Q: What surface does this nanobody cover on its target, an HPr family phosphocarrier protein?

Target: MRRSSRAPWRRRSRLPPDSPWRSCCRPLRRRVVPTSSELRVRLPEGVALHARPAGLFVKTAMSFQAQLTVQLDGKTANAKSILAVLALGASGGSDLTLIADGPDAAQALDALGACVAGLVE

Starting nanobody: ELQLVESGGGLVQAGGSLTVSCAASGRTDGIIVMAWSRQAPGKERELVAGINSGGKTFYADTVKGRFTISRDNAKNTLYLQMNSLKPEDTAMYYCAALMESRDNPDSLPFYWGQGTQVTVSG

A model of the two together, with the target as the first chain:
């Protein structure tokens, strides 16, 4: 159980190695790790997530171990499934929320975010 | 292999300006997008700005109007011009690139450099 409170862009994954969480002199009182990281990204105008853009998006997602979800207008999709991504019907200018949970979540969000923002056609 | 080396970080007063650079070497064909991310101690990594192979740029809302990304293709160098710096911009800045793979068409490798520190004091 965990909260996510924050600015329009945020991220939080597992605790850093140098977190006070590891203090040896007292019990760590950190609440349950905020286990999901999020990144909001906007599809470029004129570029929908279908055909080549959807393929590129899914290929990028497949490079990571994290569970990756993309959300649009209350719909969700496994970012590693081409069929689920196509079913979102994301059109140009749409605001997407990328959600990652796993050991490489931060890297995956950076890569997917860069992928989406850099799409053409 | 693509290698990315960041430079130009340092200490600057709030309101000041700084440019960080990222020199790309090795196999530089097939770059889809290059970007800057940053991470401060105890905080999650944040995607700051990027530029695709066609020259289209994007920025995080937190830096729009203050930061400018550009690329010098002759030098294979990516720049981030940072103006109106705030203490909140203090972070290690990483250059990153998403690339096409010639060996596996189902794979898009993503590379990071070792980072350059930017510290903004009030």
């Amino acid at each position: 159980m965990r909260r996510s409170s924050r600015a329009p862009w945020r991220r939080r994954s597992r605790l850093p190695p140098d977190s006070p969480w590891r203090s040896c002199c007292r019990p760590l009182r950190r609440r349950v790790v905020p286990t999901s990281s999020e990144l909001r990204v906007r599809l470029p105008e004129g570029v929908a997530l279908h055909a080549r853009p959807a393929g590129l998006f899914v290929k990028t997602a497949m490079s990571f171990q994290a569970q990756l979800t993309v959300q649009l207008d209350g719909k969700t999709a496994n970012a590693k499934s081409i069929l689920a991504v196509l079913a979102l019907g994301a059109s140009g200018g749409s605001d997407l929320t990328l959600i990652a949970d796993g050991p490489d979540a931060a890297q995956a969000l950076d890569a997917l975010g860069a992928c989406v923002a850099g799409l053409v056609e | 292999e693509l290698q990315l080396v960041e430079s130009g970080g340092g200490l600057v007063q709030a309101g000041g300006s700084l440019t960080v650079s990222c020199a790309a070497s090795g196999r530089t064909d097939g770059i889809i997008v290059m970007a800057w991310s940053r991470q401060a101690p105890g905080k999650e990594r944040e995607l700051v700005a990027g530029i695709n192979s066609g020259g289209k740029t994007f920025y995080a809302d937190t830096v729009k109007g203050r930061f400018t990304i550009s690329r010098d293709n002759a030098k294979n160098t990516l720049y981030l011009q940072m103006n109106s710096l705030k203490p909140e911009d203090t972070a290690m800045y990483y250059c990153a690139a998403l690339m096409e793979s010639r060996d596996n068409p189902d794979s898009l490798p993503f590379y990071w450099g070792q980072g350059t520190q930017v510290t903004v004091s009030g």

A: A mostly helical one. In the binder's CDR3, L108 rests against target L56 and K59, the backbone of P105 hydrogen-bonds to target K59, L98 meets target C115, and F110 covers target D110 and A111. Binder V33 in CDR1 and F58 and N52 in CDR2 reach target A114, A117 and G118, respectively. In the framework, R45 forms a salt bridge with target D110, and W112 lies against target F64 and Q107.

Numbering is sequential along each chain, and all mutations are in the binder. Every structure and binding effect here is computed, not measured.

Q: What do F58H, E100D and L108V do in trial 1?

A: The modelled interaction gets far weaker. F58 and L108 both make nonpolar contacts at the start, while E100 has no regular partner. The variant cannot be placed reliably, so its contacts are unknown and no single mutation can be blamed.

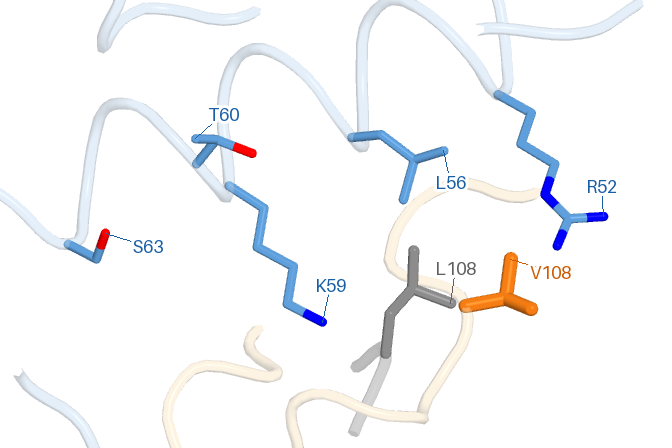
L108V near target L56, K59 and T60, with the old side chain gray, the new one orange and target residues blue. These views use one predicted model apiece and draw its polar contacts as dashes; only those that persist from model to model count as bonds in the text.

Q: And K56A, D106Y and F110S in trial 2?

A: The predicted effect is strongly negative, with no dependable pose. Binder K56 and D106 only graze target P44 and K59, whereas serine removes the ring covering target D110 and A111. That loss is a plausible cause, though it is not isolated.

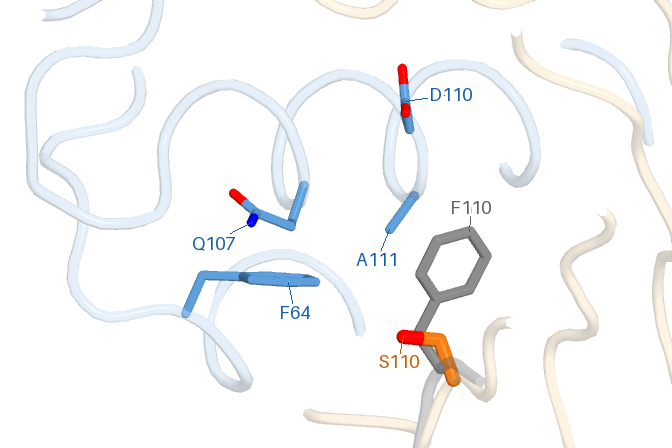
F110S, laid onto the earlier pose, near target F64, D110 and A111.

Q: Trial 3 combines V33I, E100D and N104D. What happens?

A: The modelled interaction weakens, and the placement becomes uncertain. Of these positions, only V33 has a steady contact beforehand, so isoleucine's extra carbon may crowd target A114.

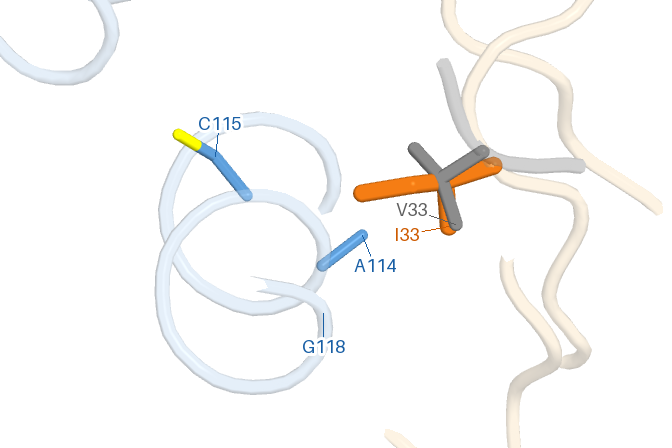
V33I beside target A114, C115 and G118.

Q: What about F58L with L108V in trial 4?

A: The predicted effect is large and negative. Both side chains stay hydrophobic but shrink, one at target A117 and the other at target L56 and K59. No reliable pose shows what they touch instead.

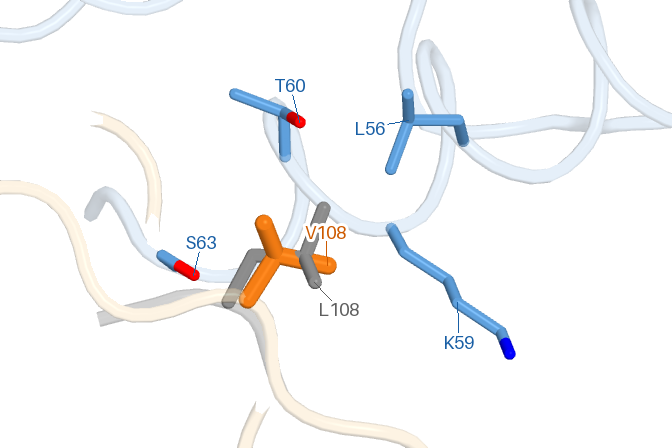
L108V with target L56, K59, T60 and S63.

Q: How do K56S, F58L and S107R fare in trial 5?

A: The modelled interaction is much weaker, without a settled placement. Binder K56 and S107 have little or no contact to lose, which casts suspicion on removing the ring beside target A117.

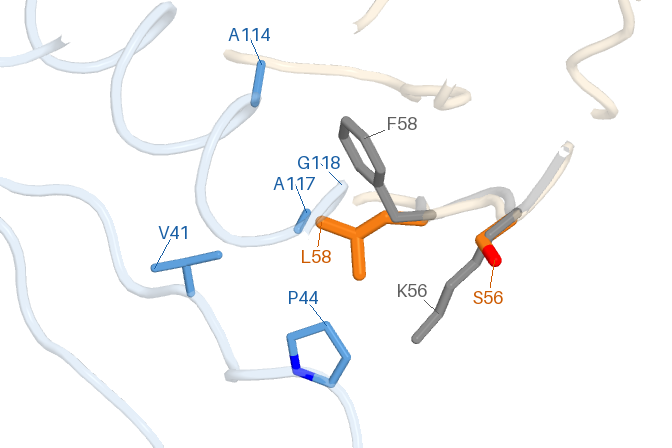
F58L and K56S, laid onto the earlier pose, near target P44, A114 and A117.

Q: What does F58H do alone, in trial 6?

A: Its predicted effect is strongly negative, and the pose becomes unreliable. Histidine is smaller and more polar than phenylalanine, and probably suits the methyl group of target A117 less well.

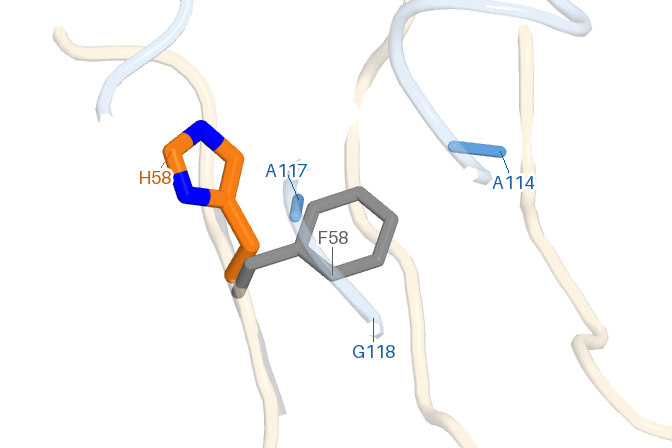
F58H, laid onto the earlier pose, beside target A114, A117 and G118.

Q: Trial 7 brings I32L, L98M and D106E. What follows?

A: A far weaker modelled interaction, although all three are conservative. Only L98, against target C115, has a firm contact beforehand, but with no trustworthy new pose the cause stays open. The starting nanobody remains the best design so far.

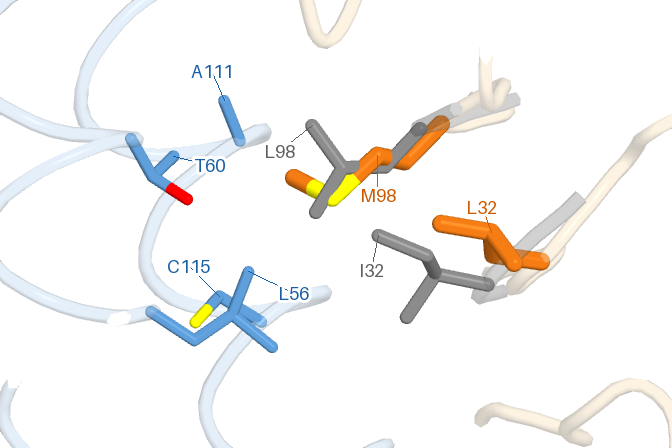
L98M and I32L near target L56, T60 and C115.

Q: And A35S, E100D and L108V in trial 8?

A: The modelled interaction gets stronger, and all three carry forward. The pose shifts, and V108 touches target T60 as well as L56 and K59. Binder S35, in CDR1, brushes target A114 as alanine does, and D100 still lacks a steady partner. Valine may fit more snugly, but the credit belongs to the group. Evidently, neither L108V nor E100D is always harmful.

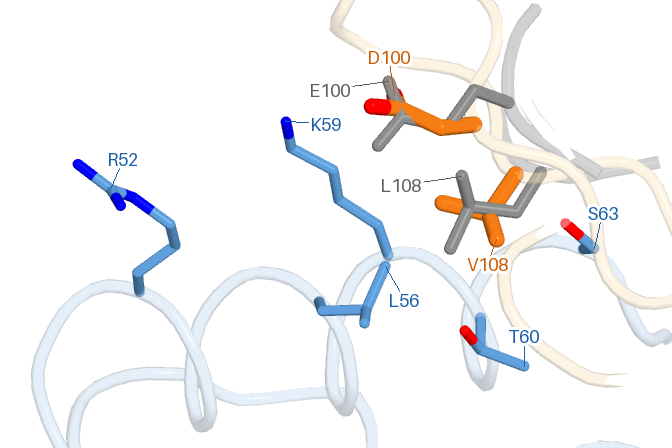
L108V and E100D with target L56, K59 and T60.

Q: What do M99Q and N104D do to that design in trial 9?

A: The predicted effect is positive, making this the best design so far. Neither CDR3 position contacts the target steadily, before or after. The pose shifts and binder L98 gains contact with target T60, so the effect may be indirect, through the shape of the loop.

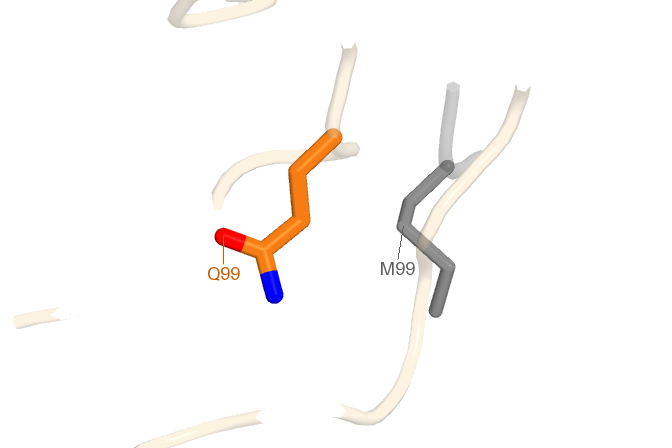
M99Q, with no target residue close enough to draw.

Q: How does F58H behave in this background, in trial 10?

A: The modelled interaction weakens greatly. F58 by now spans target A114, A117 and G118; in a shifted pose, histidine keeps only A117 of these and reaches target R42. New contacts elsewhere, including a salt bridge from binder D61 to target R42, apparently do not compensate.

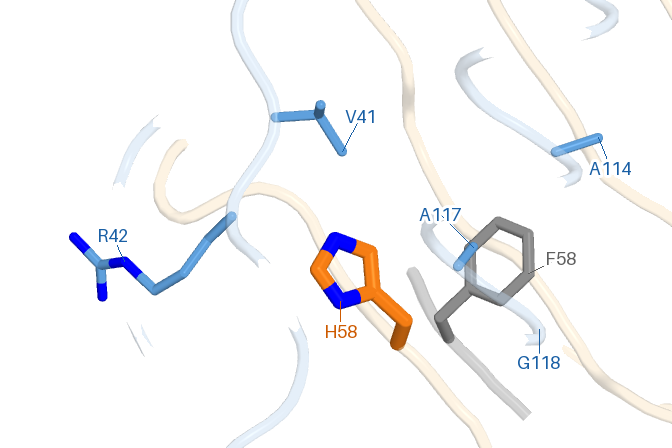
F58H near target R42, A114, A117 and G118.

Q: And D29F together with F58H in trial 11?

A: The predicted effect is about neutral, and neither is kept. The pose shifts, with H58 touching target A117 and hydrogen-bonding to the backbone of target R42. That arginine again pairs with binder D61, but also sits near the like charge of binder K64, and binder S37 loses its hydrogen bond to target D110.

Histidine's new bond might offset its poorer packing. However, position 29 in CDR1 has no steady contact either way, so the contacts do not explain how D29F makes the difference.

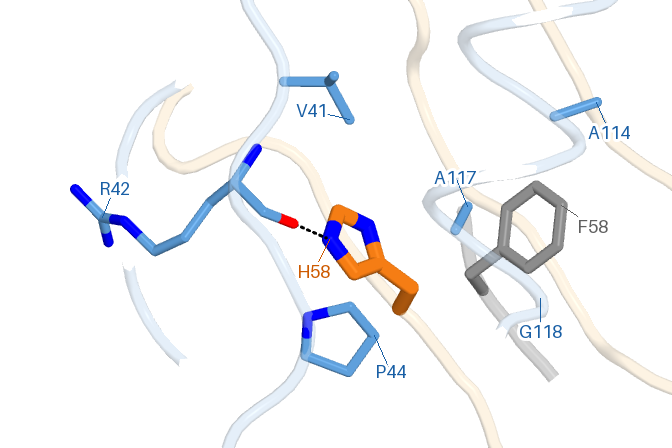
F58H among target R42, P44, A114 and A117.

Q: Trial 12 has S35A, F58H and S107K. What is the result?

A: The modelled interaction is far weaker, and no dependable pose emerges. Binder S35 only skims the target and S107 has no regular partner, so losing phenylalanine's broad contact is the likeliest reason.

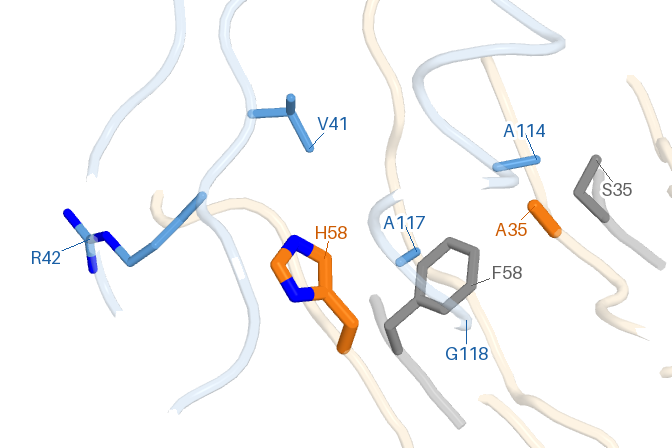
F58H and S35A near target A114, A117 and G118.

Q: What about N52T, V108Y and F110V in trial 13?

A: The predicted effect is strongly negative, leaving the placement unclear. Any of them could contribute: threonine may miss N52's hydrogen bond to the target G118 backbone, tyrosine may crowd target L56 and K59, and valine offers less surface to target F64, D110 and A111.

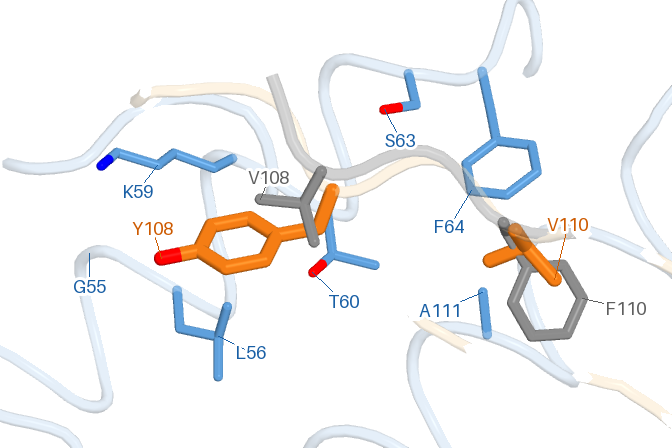
V108Y and F110V, laid onto the earlier pose, near target L56, K59, F64 and A111.

Q: And L98R, P105L and V108I in trial 14?

A: The modelled interaction gets much weaker, with no reliable pose. Arginine brings a charge to where leucine meets target T60 and C115, and losing proline may loosen the backbone that bonds to target K59. Isoleucine also adds bulk beside target L56. These effects cannot be separated.

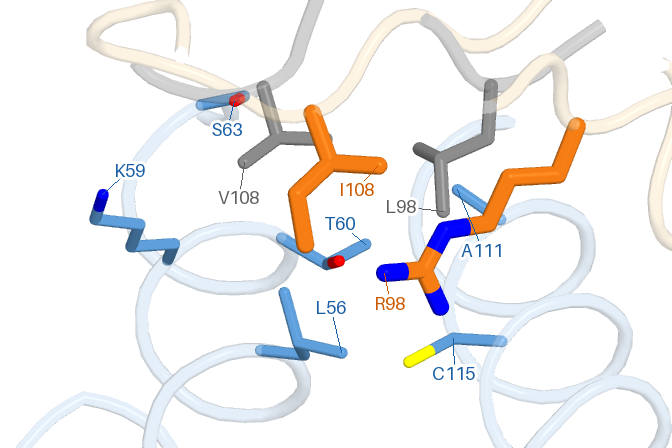
L98R and V108I with target L56, K59, T60 and C115.

Q: What does L98Q do in trial 15?

A: It strengthens the modelled interaction and joins the best design so far. Leucine's nonpolar contacts with target T60 and C115 give way to a hydrogen bond with T60. A neutral amide plausibly suits that polar threonine, although the binder also takes a different pose, so the gain may extend beyond this bond.

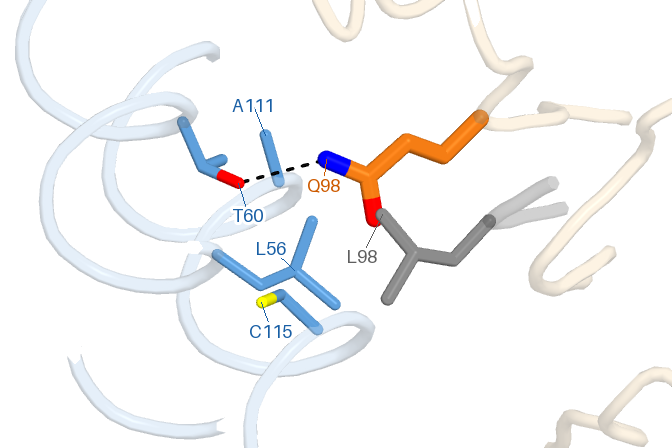
L98Q beside target L56, T60, A111 and C115.

Q: How do I32V, D106P and S107R fare in trial 16?

A: Their predicted effect is large and negative. Binder I32 now leans on target L56, a contact the shorter valine loses. P106 grazes target K59 as aspartate does, and R107 finds no steady partner. The pose shifts and binder P105 loses its backbone bond to target K59, perhaps because a neighbouring proline reshapes the loop.

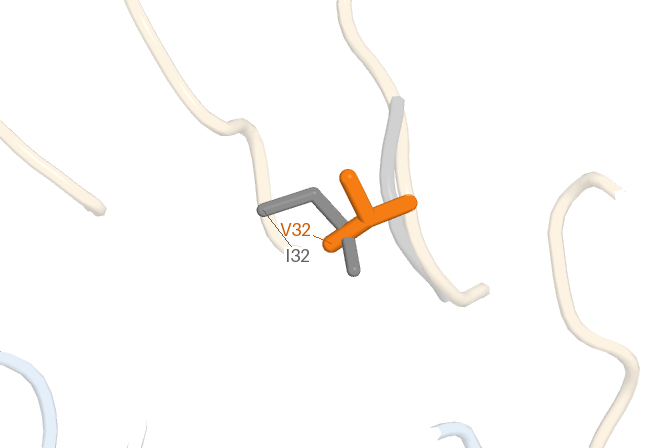
I32V, with the old binder laid onto the new pose and no target residue close enough to draw.

Q: And V108Q in trial 17?

A: The modelled interaction is essentially unchanged, so valine stays. Glutamine keeps contact with target L56 but loses K59. As the pose shifts, binder P105 loses its bond to that lysine while binder D106 settles against it, possibly evening things out.

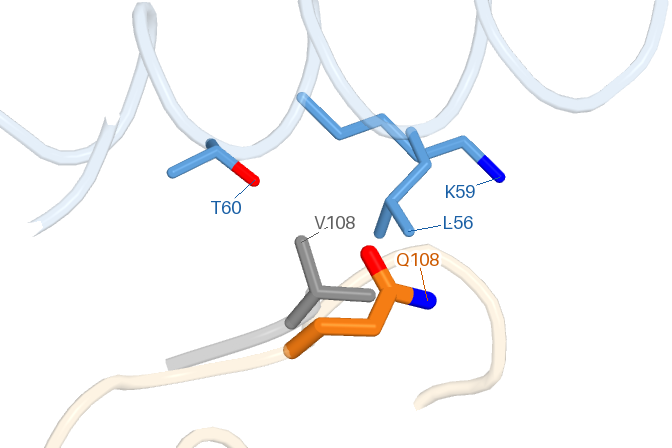
V108Q near target L56, K59 and T60.

Q: Which design is best overall?

A: The one from trial 15, carrying A35S, L98Q, M99Q, E100D, N104D and L108V. Its modelled interaction is far stronger than the starting nanobody's, and its interface is predicted with confidence.

Final nanobody: ELQLVESGGGLVQAGGSLTVSCAASGRTDGIIVMSWSRQAPGKERELVAGINSGGKTFYADTVKGRFTISRDNAKNTLYLQMNSLKPEDTAMYYCAAQQDSRDDPDSVPFYWGQGTQVTVSG

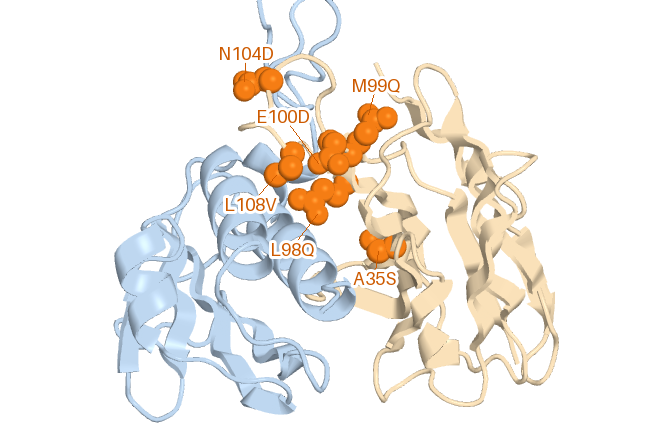
The final complex, with the target pale blue, the binder pale orange and side chains that differ from the start as orange spheres.

Q: What does this target want from a binder?

A: The predictions favor aromatic side chains over its small helical residues: binder F58 across target A114, A117 and G118, F110 against target T60, A111 and A114, and W112 beside target A111, W9 and F64. Near target L56 they favor aliphatic I32 and compact V108, although glutamine is tolerated at 108.

Among polar contacts, they favor neutral Q98 bonding to target T60. Binder N52 and K56 bond to the target backbone at G118 and A117, and the P105 backbone bonds to target K59. Framework S37, R45 and W112 engage target D110, though no trial varies them.

The clearest thing to avoid is replacing F58, which at best breaks even. Shrinking binder F110 or I32, or introducing arginine at 98, tyrosine at 108 or proline at 106, also looks unfavorable in the predictions, but that evidence comes only from combined mutations.